The target is a DUF1488 domain-containing protein from Alphaproteobacteria.

Target sequence: MPLVVDGKAKAVAHGELRAIGFWMIVKDASPIRPVRVFVSYEALAQLDPFDIRDLASAFEHFERFRARIEAAASDKFDRAGPDAEKYEGMPTIRLTTNDPI

Starting nanobody sequence: QVQLVESGGGLVQPGGSLRLSCAASGFNFDEYLMNWVRQPPGKGLEWVSDIYNYNDDTTYVDSVEGRFTIIRDNDKKMVYLQMTSLKTEDTAVYYCAKDVMLGPHLFFTHEGQGTQVTVSS

Structure prediction before any mutation:
């Protein structure tokens, strides 16, 4: 898997972006290569429905499925590389309803 | 542009107290988990504390738990670190940061210039 979690990467529930955001790193890269991962609230709700306007619920759903989401992000990065649009100058992976999780 | 400006550091005796401030601008502050990190003299960065945006939950590194309190004010776009019972090992430059990645190599995309805290008799 080309992306891994390095330590305790805290996740953020974004109201305006409507996604959970967190960091992963490219496996074995030197120097360290962070990648910003977003998973949309709609993609989370496909796993287990919730009110997508409730940020605390979005975070709880993310934490429940975290391992699967991390694996899905790593698989997408391995297949397709980073998204064209960067996050604050950093490479990204965006998981949407079109992505297998 | 994202700007984070730390202040409130200084020289204090062991057992003393300080309150650090971080003024944030240039991003949607309410959307971010905010962090304090520190760099002791001659050492790497150490994560200290964070505060969540959605419910104000807080976490702390074990060495400061019970002594430090992180506080956020979304109206003023401010983060604070209330430090009490300060020890010499708390001597460091303190930075506030958003989107911190914790691990063997601490990473964050934006931080301020930091504010120096020196705990010395």
């Amino acid at each position: 898997m080309p992306l891994v979690v390095d330590g305790k990467a805290k996740a953020v529930a974004h109201g305006e972006l409507r996604a959970i955001g967190f960091w992963m790193i490219v496996k074995d890269a030197s120097p360290i290569r962070p990648v910003r991962v977003f998973v949309s609230y709609e993609a989370l709700a496909q796993l287990d429905p919730f009110d997508i306007r409730d940020l605390a619920s979005a975070f709880e759903h993310f934490e429940r499925f975290r391992a699967r989401i991390e694996a899905a992000a790593s698989d997408k990065f391995d297949r397709a590389g980073p998204d064209a649009e960067k996050y604050e100058g950093m490479p990204t992976i965006r998981l949407t309803t079109n992505d297998p999780i | 542009q994202v700007q984070l400006v730390e202040s409130g550091g200084g020289l204090v005796q062991p057992g003393g107290s300080l309150r650090l401030s971080c003024a944030a601008s240039g991003f949607n502050f309410d959307e971010y988990l905010m962090n304090w990190v520190r760099q002791p003299p001659g050492k790497g960065l150490e994560w200290v504390s964070d505060i969540y945006n959605y419910n104000d939950d807080t976490t702390y590194v074990d060495s400061v738990e019970g002594r430090f309190t992180i506080i956020r004010d979304n109206d003023k776009k401010m983060v604070y670190l209330q430090m009490t019972s300060l020890k010499t090992e708390d001597t460091a430059v303190y930075y506030c940061a958003k989107d911190v990645m914790l691990g063997p190599h601490l990473f964050f995309t934006h931080e301020g210039q930091g504010t120096q805290v020196t705990v010395s008799s």

Every structure here is computed rather than measured, so take each effect on binding as a prediction.

## Round 1: L102R

We begin with the binder mutation L102R, numbering sequentially along each chain, and it is predicted to be beneficial. The leucine rests against target K8, and their backbones share a hydrogen bond. Arginine gives that up and sits near target K10, a like charge, while binder T109 loses its hydrogen bond to target E88. However, binder H105 now hydrogen-bonds to target D6, so the benefit may come from how the surrounding loop settles. This variant becomes the baseline, the design we build on and compare against.

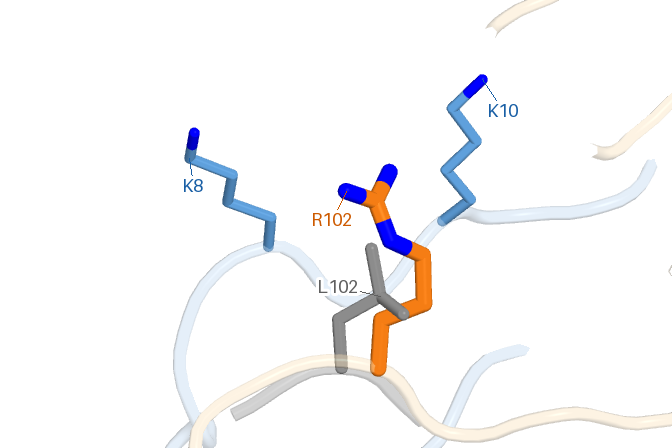
L102R beside target K8 and K10, with the old side chain in gray, the new one in orange and target residues in blue. Only one of the repeated predictions is pictured each time, with dashes for its possible hydrogen bonds; a bond that most other predictions lack is treated as absent in the text.

## Round 2: M101V, R102Y, T109R

Together, M101V, R102Y and T109R are predicted to be damaging. The tyrosine lies against target D6, K8 and A9, but the shorter valine keeps target W23 while losing I25, and arginine 109 leaves W23. Binder D99 and H105 also lose backbone hydrogen bonds. A looser fit around W23 may be the cost, though we cannot blame any one mutation.

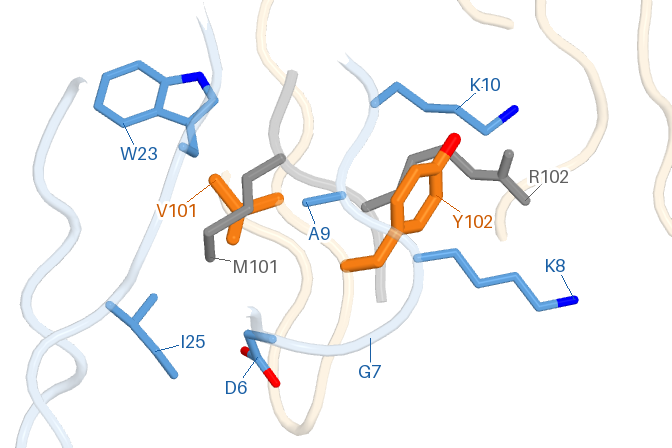
R102Y and M101V with target D6 through K10, W23 and I25.

## Round 3: Y54I, D99V

Next come Y54I and D99V, and the prediction is deleterious. Binder D99 forms a salt bridge with target R36 and hydrogen bonds with W23 and Y87; valine keeps none of these bonds. At binder position 54, isoleucine touches target A13 and L55 but loses A56 and F59. Either loss could explain the result.

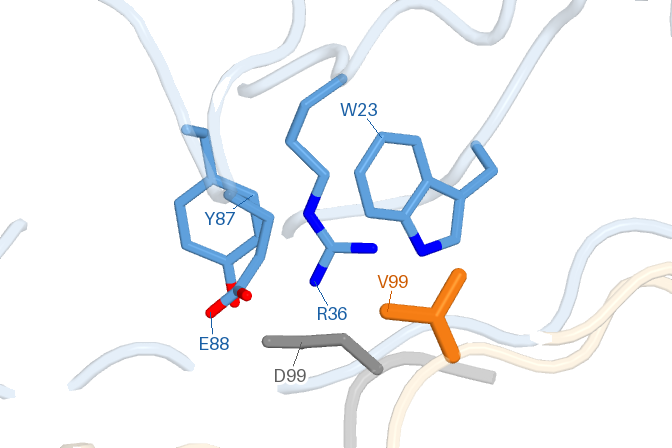
D99V among target W23, R36, Y87 and E88.

## Round 4: L33F

On its own, L33F is predicted to be severely damaging. The leucine fits against target K10 and V12. With phenylalanine, the binder has no reliable placement on the target, so we have no new contacts to read. Both side chains are hydrophobic, which suggests that the ring's size or shape is the problem.

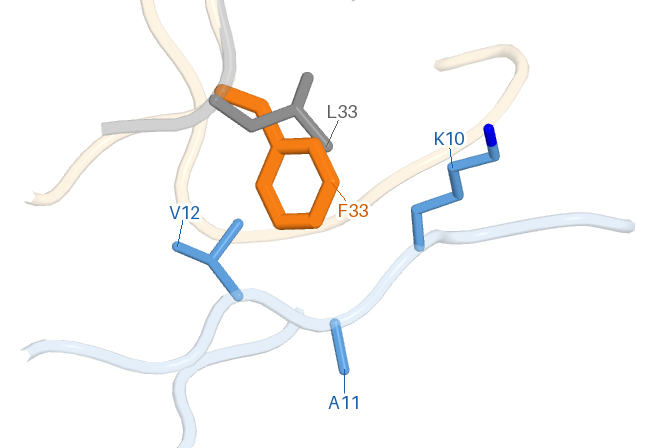
L33F laid onto the baseline pose, beside target K10, A11 and V12.

## Round 5: E31N

For E31N, we get a deleterious prediction. The glutamate hydrogen-bonds to the backbone of target G15 and E16, and its own backbone bonds to H14. Asparagine only skims this stretch. It does remove a like charge beside target E16, but the hydrogen bonds appear to be worth more than that relief.

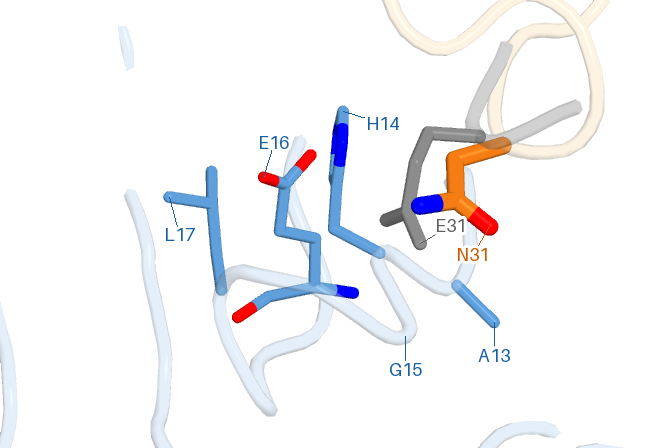
E31N along target A13 through L17.

## Round 6: L33I, Y52Q, T59Y

The combination of L33I, Y52Q and T59Y is predicted to be damaging. Isoleucine preserves the contacts with target K10 and V12. Glutamine 52, however, loses target F59 and only grazes K10, and tyrosine 59 drops the threonine's hydrogen bond to that lysine. The contacts point toward binder positions 52 and 59 without clearing the isoleucine.

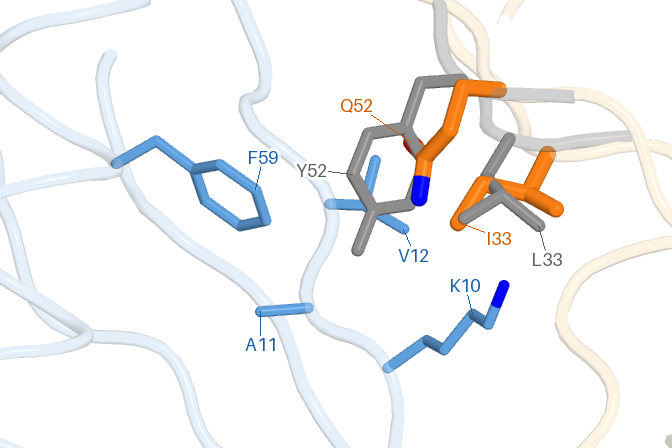
L33I and Y52Q with target K10, A11, V12 and F59.

## Round 7: Y52I, D99W, G103S

Now take Y52I, D99W and G103S, a set predicted to be strongly deleterious. No dependable complex emerges. In the baseline, binder Y52 touches target K10 and F59, D99 bonds to target W23, R36 and Y87, and G103 brushes the target's D6 to K8 loop. Putting a bulky tryptophan in place of that well-connected aspartate is a plausible cause, but the other mutations may contribute.

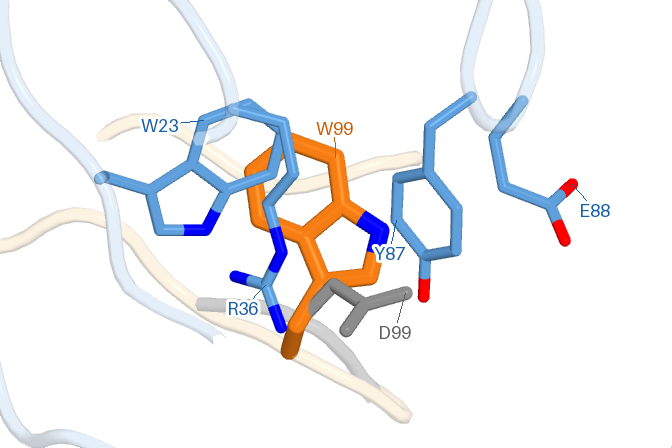
D99W laid onto the baseline pose, among target W23, R36, Y87 and E88.

## Round 8: N53D, R102W

Pairing N53D with R102W is predicted to be damaging. Binder N53 hydrogen-bonds to the backbone of target A13, whereas aspartate, which lacks the amide donor, finds no stable partner. Tryptophan restores the backbone bond to target K8, and binder H105 loses its backbone bond to target D6. That partly reverses the trade in round 1, although we cannot separate it from the loss at position 53.

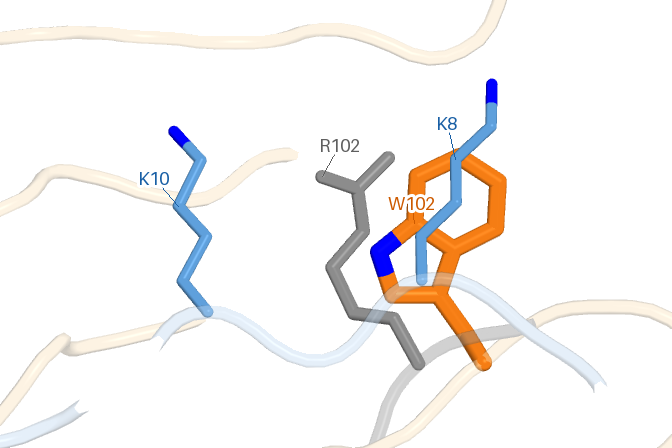
R102W beside target K8 and K10.

## Round 9: M101E

The single mutation M101E is predicted to be deleterious. Methionine lies against target W23 and I25. Glutamate keeps W23, loses I25, and gains a salt bridge to R36 and a hydrogen bond to Y87. Those sound attractive, but binder Y32 loses its own bond to Y87, and binder N53 loses its bond to target A13. The new polar contacts seem to come at the expense of the wider fit.

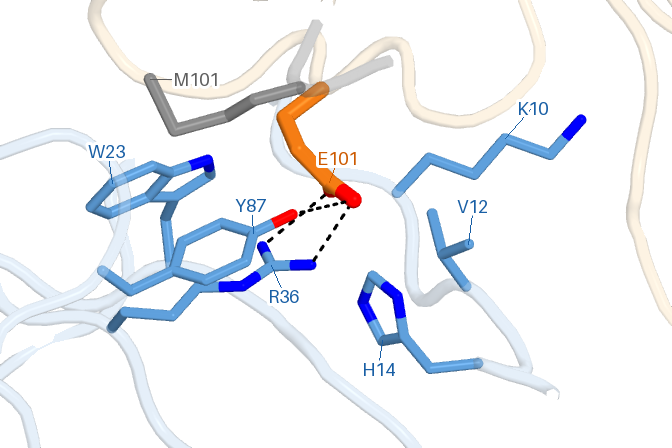
M101E, with the old binder laid onto the new pose, near target K10, V12, H14, W23, R36 and Y87.

## Round 10: Y52M, T59E, P104S

With Y52M, T59E and P104S, the prediction is advantageous. At binder position 59, a hydrogen bond to target K10 becomes a salt bridge. Methionine 52 leaves K10 but stays against target F59, and serine 104 hydrogen-bonds to target D6 where proline simply rested. Binder K98 also gains a bond to target Y87. Better charge pairing at K10 is an appealing explanation, though it is not isolated here. All three mutations join L102R in the baseline.

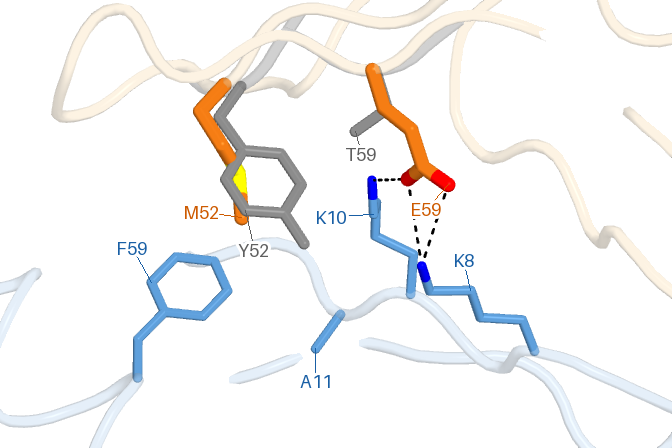
Y52M and T59E with target K8, K10, A11 and F59.

## Round 11: D50N

Against this new baseline, D50N is predicted to be damaging. The aspartate forms a salt bridge with target K10, while asparagine, similar in size but uncharged, hardly engages it. We can infer that the charge matters here, even with binder E59 available to the same lysine.

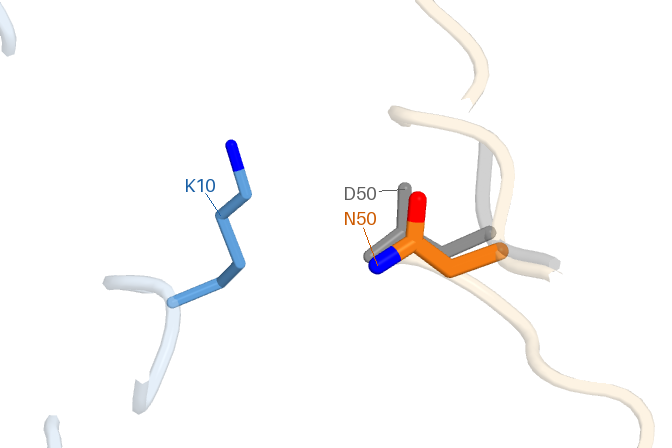
D50N beside target K10.

## Round 12: E31D, S104P

Combining E31D with S104P is predicted to be beneficial. Aspartate keeps the hydrogen bonds to the backbone of target G15 and E16, adds one to L17, and bonds to H14 through its own backbone. Position 104 returns to proline, giving up its hydrogen bonds to target D6 for simple contact. The shorter acid probably fits this target loop better, though the proline may share the credit. We carry both into the baseline.

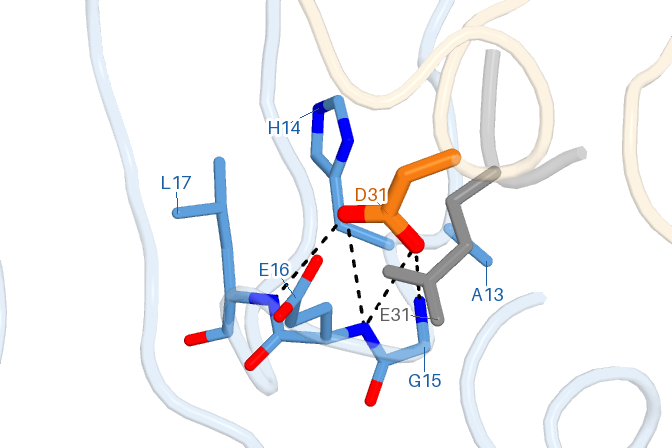
E31D along target A13 through L17.

## Round 13: E59Q, R102K, T109Y

For E59Q, R102K and T109Y together, the predicted effect is strongly deleterious. Glutamine loses the salt bridge to target K10, lysine 102 only brushes target D6, K8 and A9, and tyrosine 109 keeps target E88 but leaves W23. Disturbing both the K10 and W23 patches at once may explain the size of the drop.

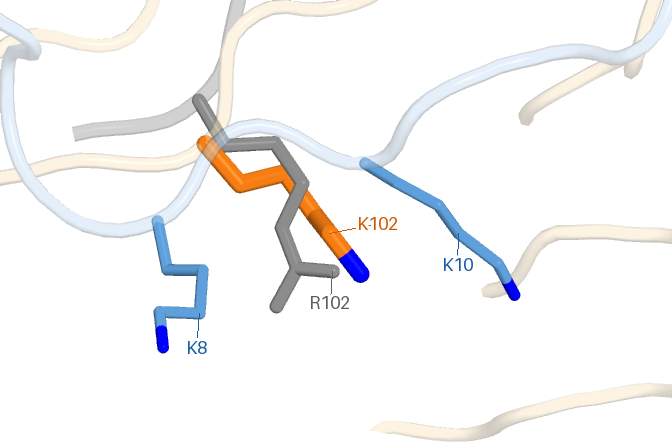
R102K beside target K8 and K10.

## Round 14: D31I

D31I alone is predicted to be very damaging. The complex can no longer be modeled with confidence. Isoleucine's branched hydrocarbon side chain cannot accept the hydrogen bonds that aspartate takes from the backbone of target G15 through L17. Alongside the asparagine result, this suggests that the loop favors a carboxylate.

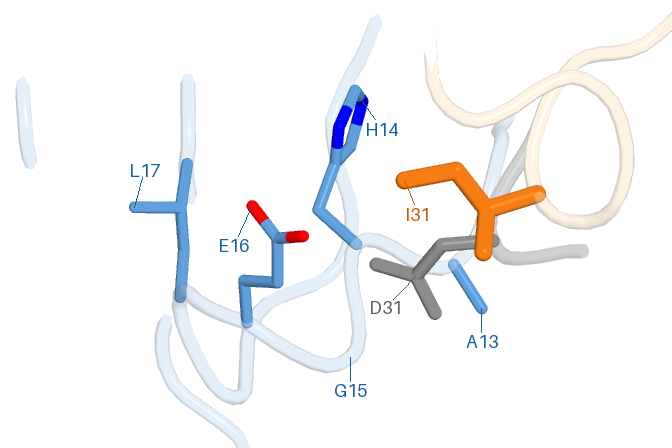
D31I laid onto the baseline pose, along target A13 through L17.

## Round 15: D50W, N53F

Here we have D50W and N53F, predicted to be highly deleterious. The binder's position becomes uncertain, so we can reason only from the baseline. These aromatic side chains cannot reproduce the salt bridge from D50 to target K10, or the hydrogen bond from N53 to target A13, and their bulk may also crowd the interface.

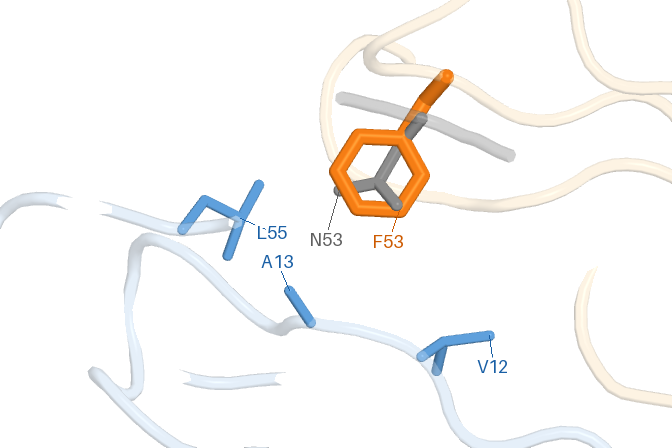
N53F laid onto the baseline pose, near target V12, A13 and L55.

## Round 16: Y54F, R102K

Y54F with R102K is predicted to be neutral. Phenylalanine covers the same target residues as tyrosine, A13, L55, A56 and F59, so the hydroxyl appears dispensable. Lysine, like arginine, puts a positive charge near target K10. That makes R102K a less likely culprit in round 13. The baseline stays as it is.

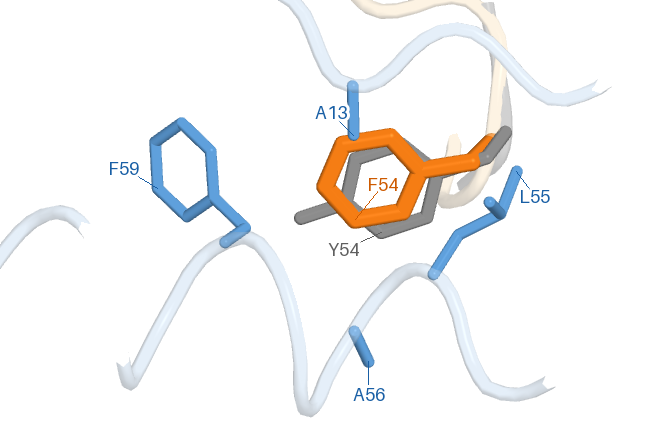
Y54F against target A13, L55, A56 and F59.

## Round 17: M52D, P104T

The pair M52D and P104T is predicted to be tolerated, with little change either way. Aspartate loses the methionine's contact with target F59, while threonine hydrogen-bonds to target D6, much as serine did. A loss and a gain may cancel, or both positions may simply be permissive. Neither mutation is carried forward.

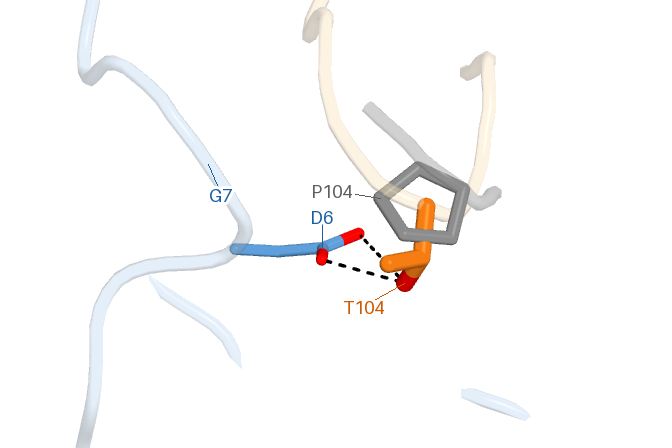
P104T beside target D6 and G7.

## Round 18: F107W

With F107W, the prediction is damaging. Both rings lie against target W23, P34 and M90, and elsewhere binder D50 and H105 even gain contact. The contacts do not explain this result.

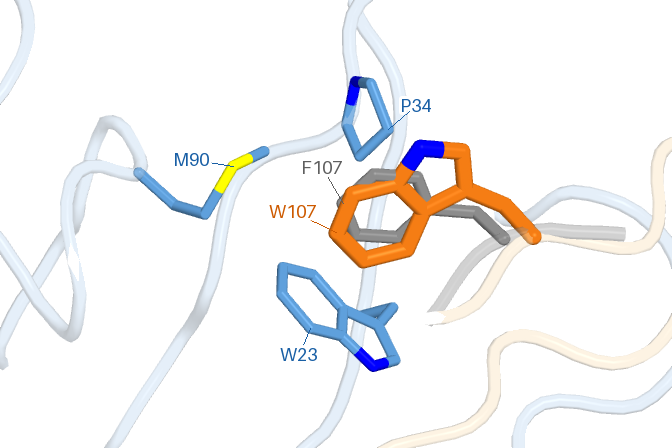
F107W against target W23, P34 and M90.

## Round 19: N53L, D99V

N53L and D99V together are predicted to be severely deleterious. The variant yields no trustworthy binding arrangement. Hydrocarbon side chains replace the asparagine that bonds to target A13 and the aspartate that bonds to target R36 and Y87. Every variant that changes either binder residue fares worse, which suggests that both matter, although neither is ever changed alone.

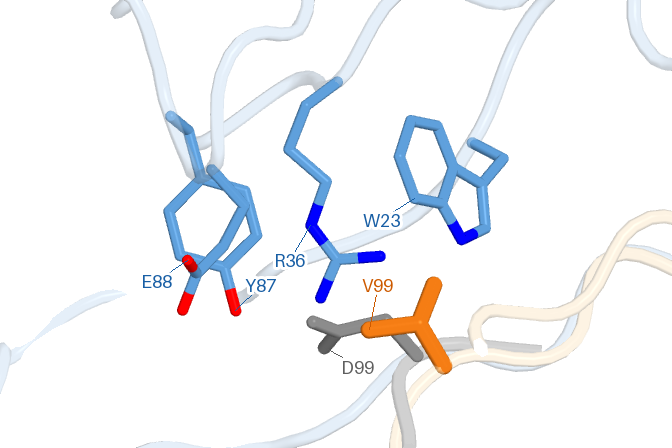
D99V laid onto the baseline pose, among target W23, R36, Y87 and E88.

## What the predictions favor

The best design in the series is the baseline from round 12. It differs from the start by E31D, Y52M, T59E and L102R, a combination predicted to be highly advantageous, and its interface is modeled with confidence.

Final nanobody sequence: QVQLVESGGGLVQPGGSLRLSCAASGFNFDDYLMNWVRQPPGKGLEWVSDIMNYNDDTEYVDSVEGRFTIIRDNDKKMVYLQMTSLKTEDTAVYYCAKDVMRGPHLFFTHEGQGTQVTVSS

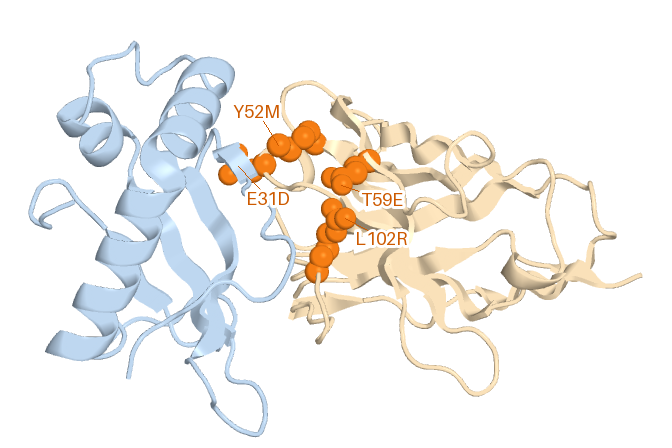
The whole final complex, with the target in pale blue, the binder in pale orange and the side chains that differ from the start as orange spheres.

So what does this target want from a binder? First, the predictions favor well-placed acids. Binder position 31 calls for a carboxylate, probably best as aspartate, facing the backbone of target G15 through L17. Binder D50 and E59 pair with target K10, with the more direct evidence for D50. Binder D99 engages target R36 and Y87. Alongside these acids, the best model has binder N53 bonded to target A13 and binder K98 paired with target E88.

Second, they favor hydrophobic side chains of suitable size: leucine at binder position 33 against target K10 and V12, an aromatic ring at 54 against target L55, A56 and F59, and binder M101 and F107, along with T109, around target W23. At binder position 102, arginine is preferred to leucine and lysine appears acceptable, while positions 52 and 104 seem to allow more variety.

Finally, the predictions argue against removing those acids, enlarging binder L33 or F107, or putting glutamate at 101. Here a new salt bridge appears worthwhile only when the fit around it survives.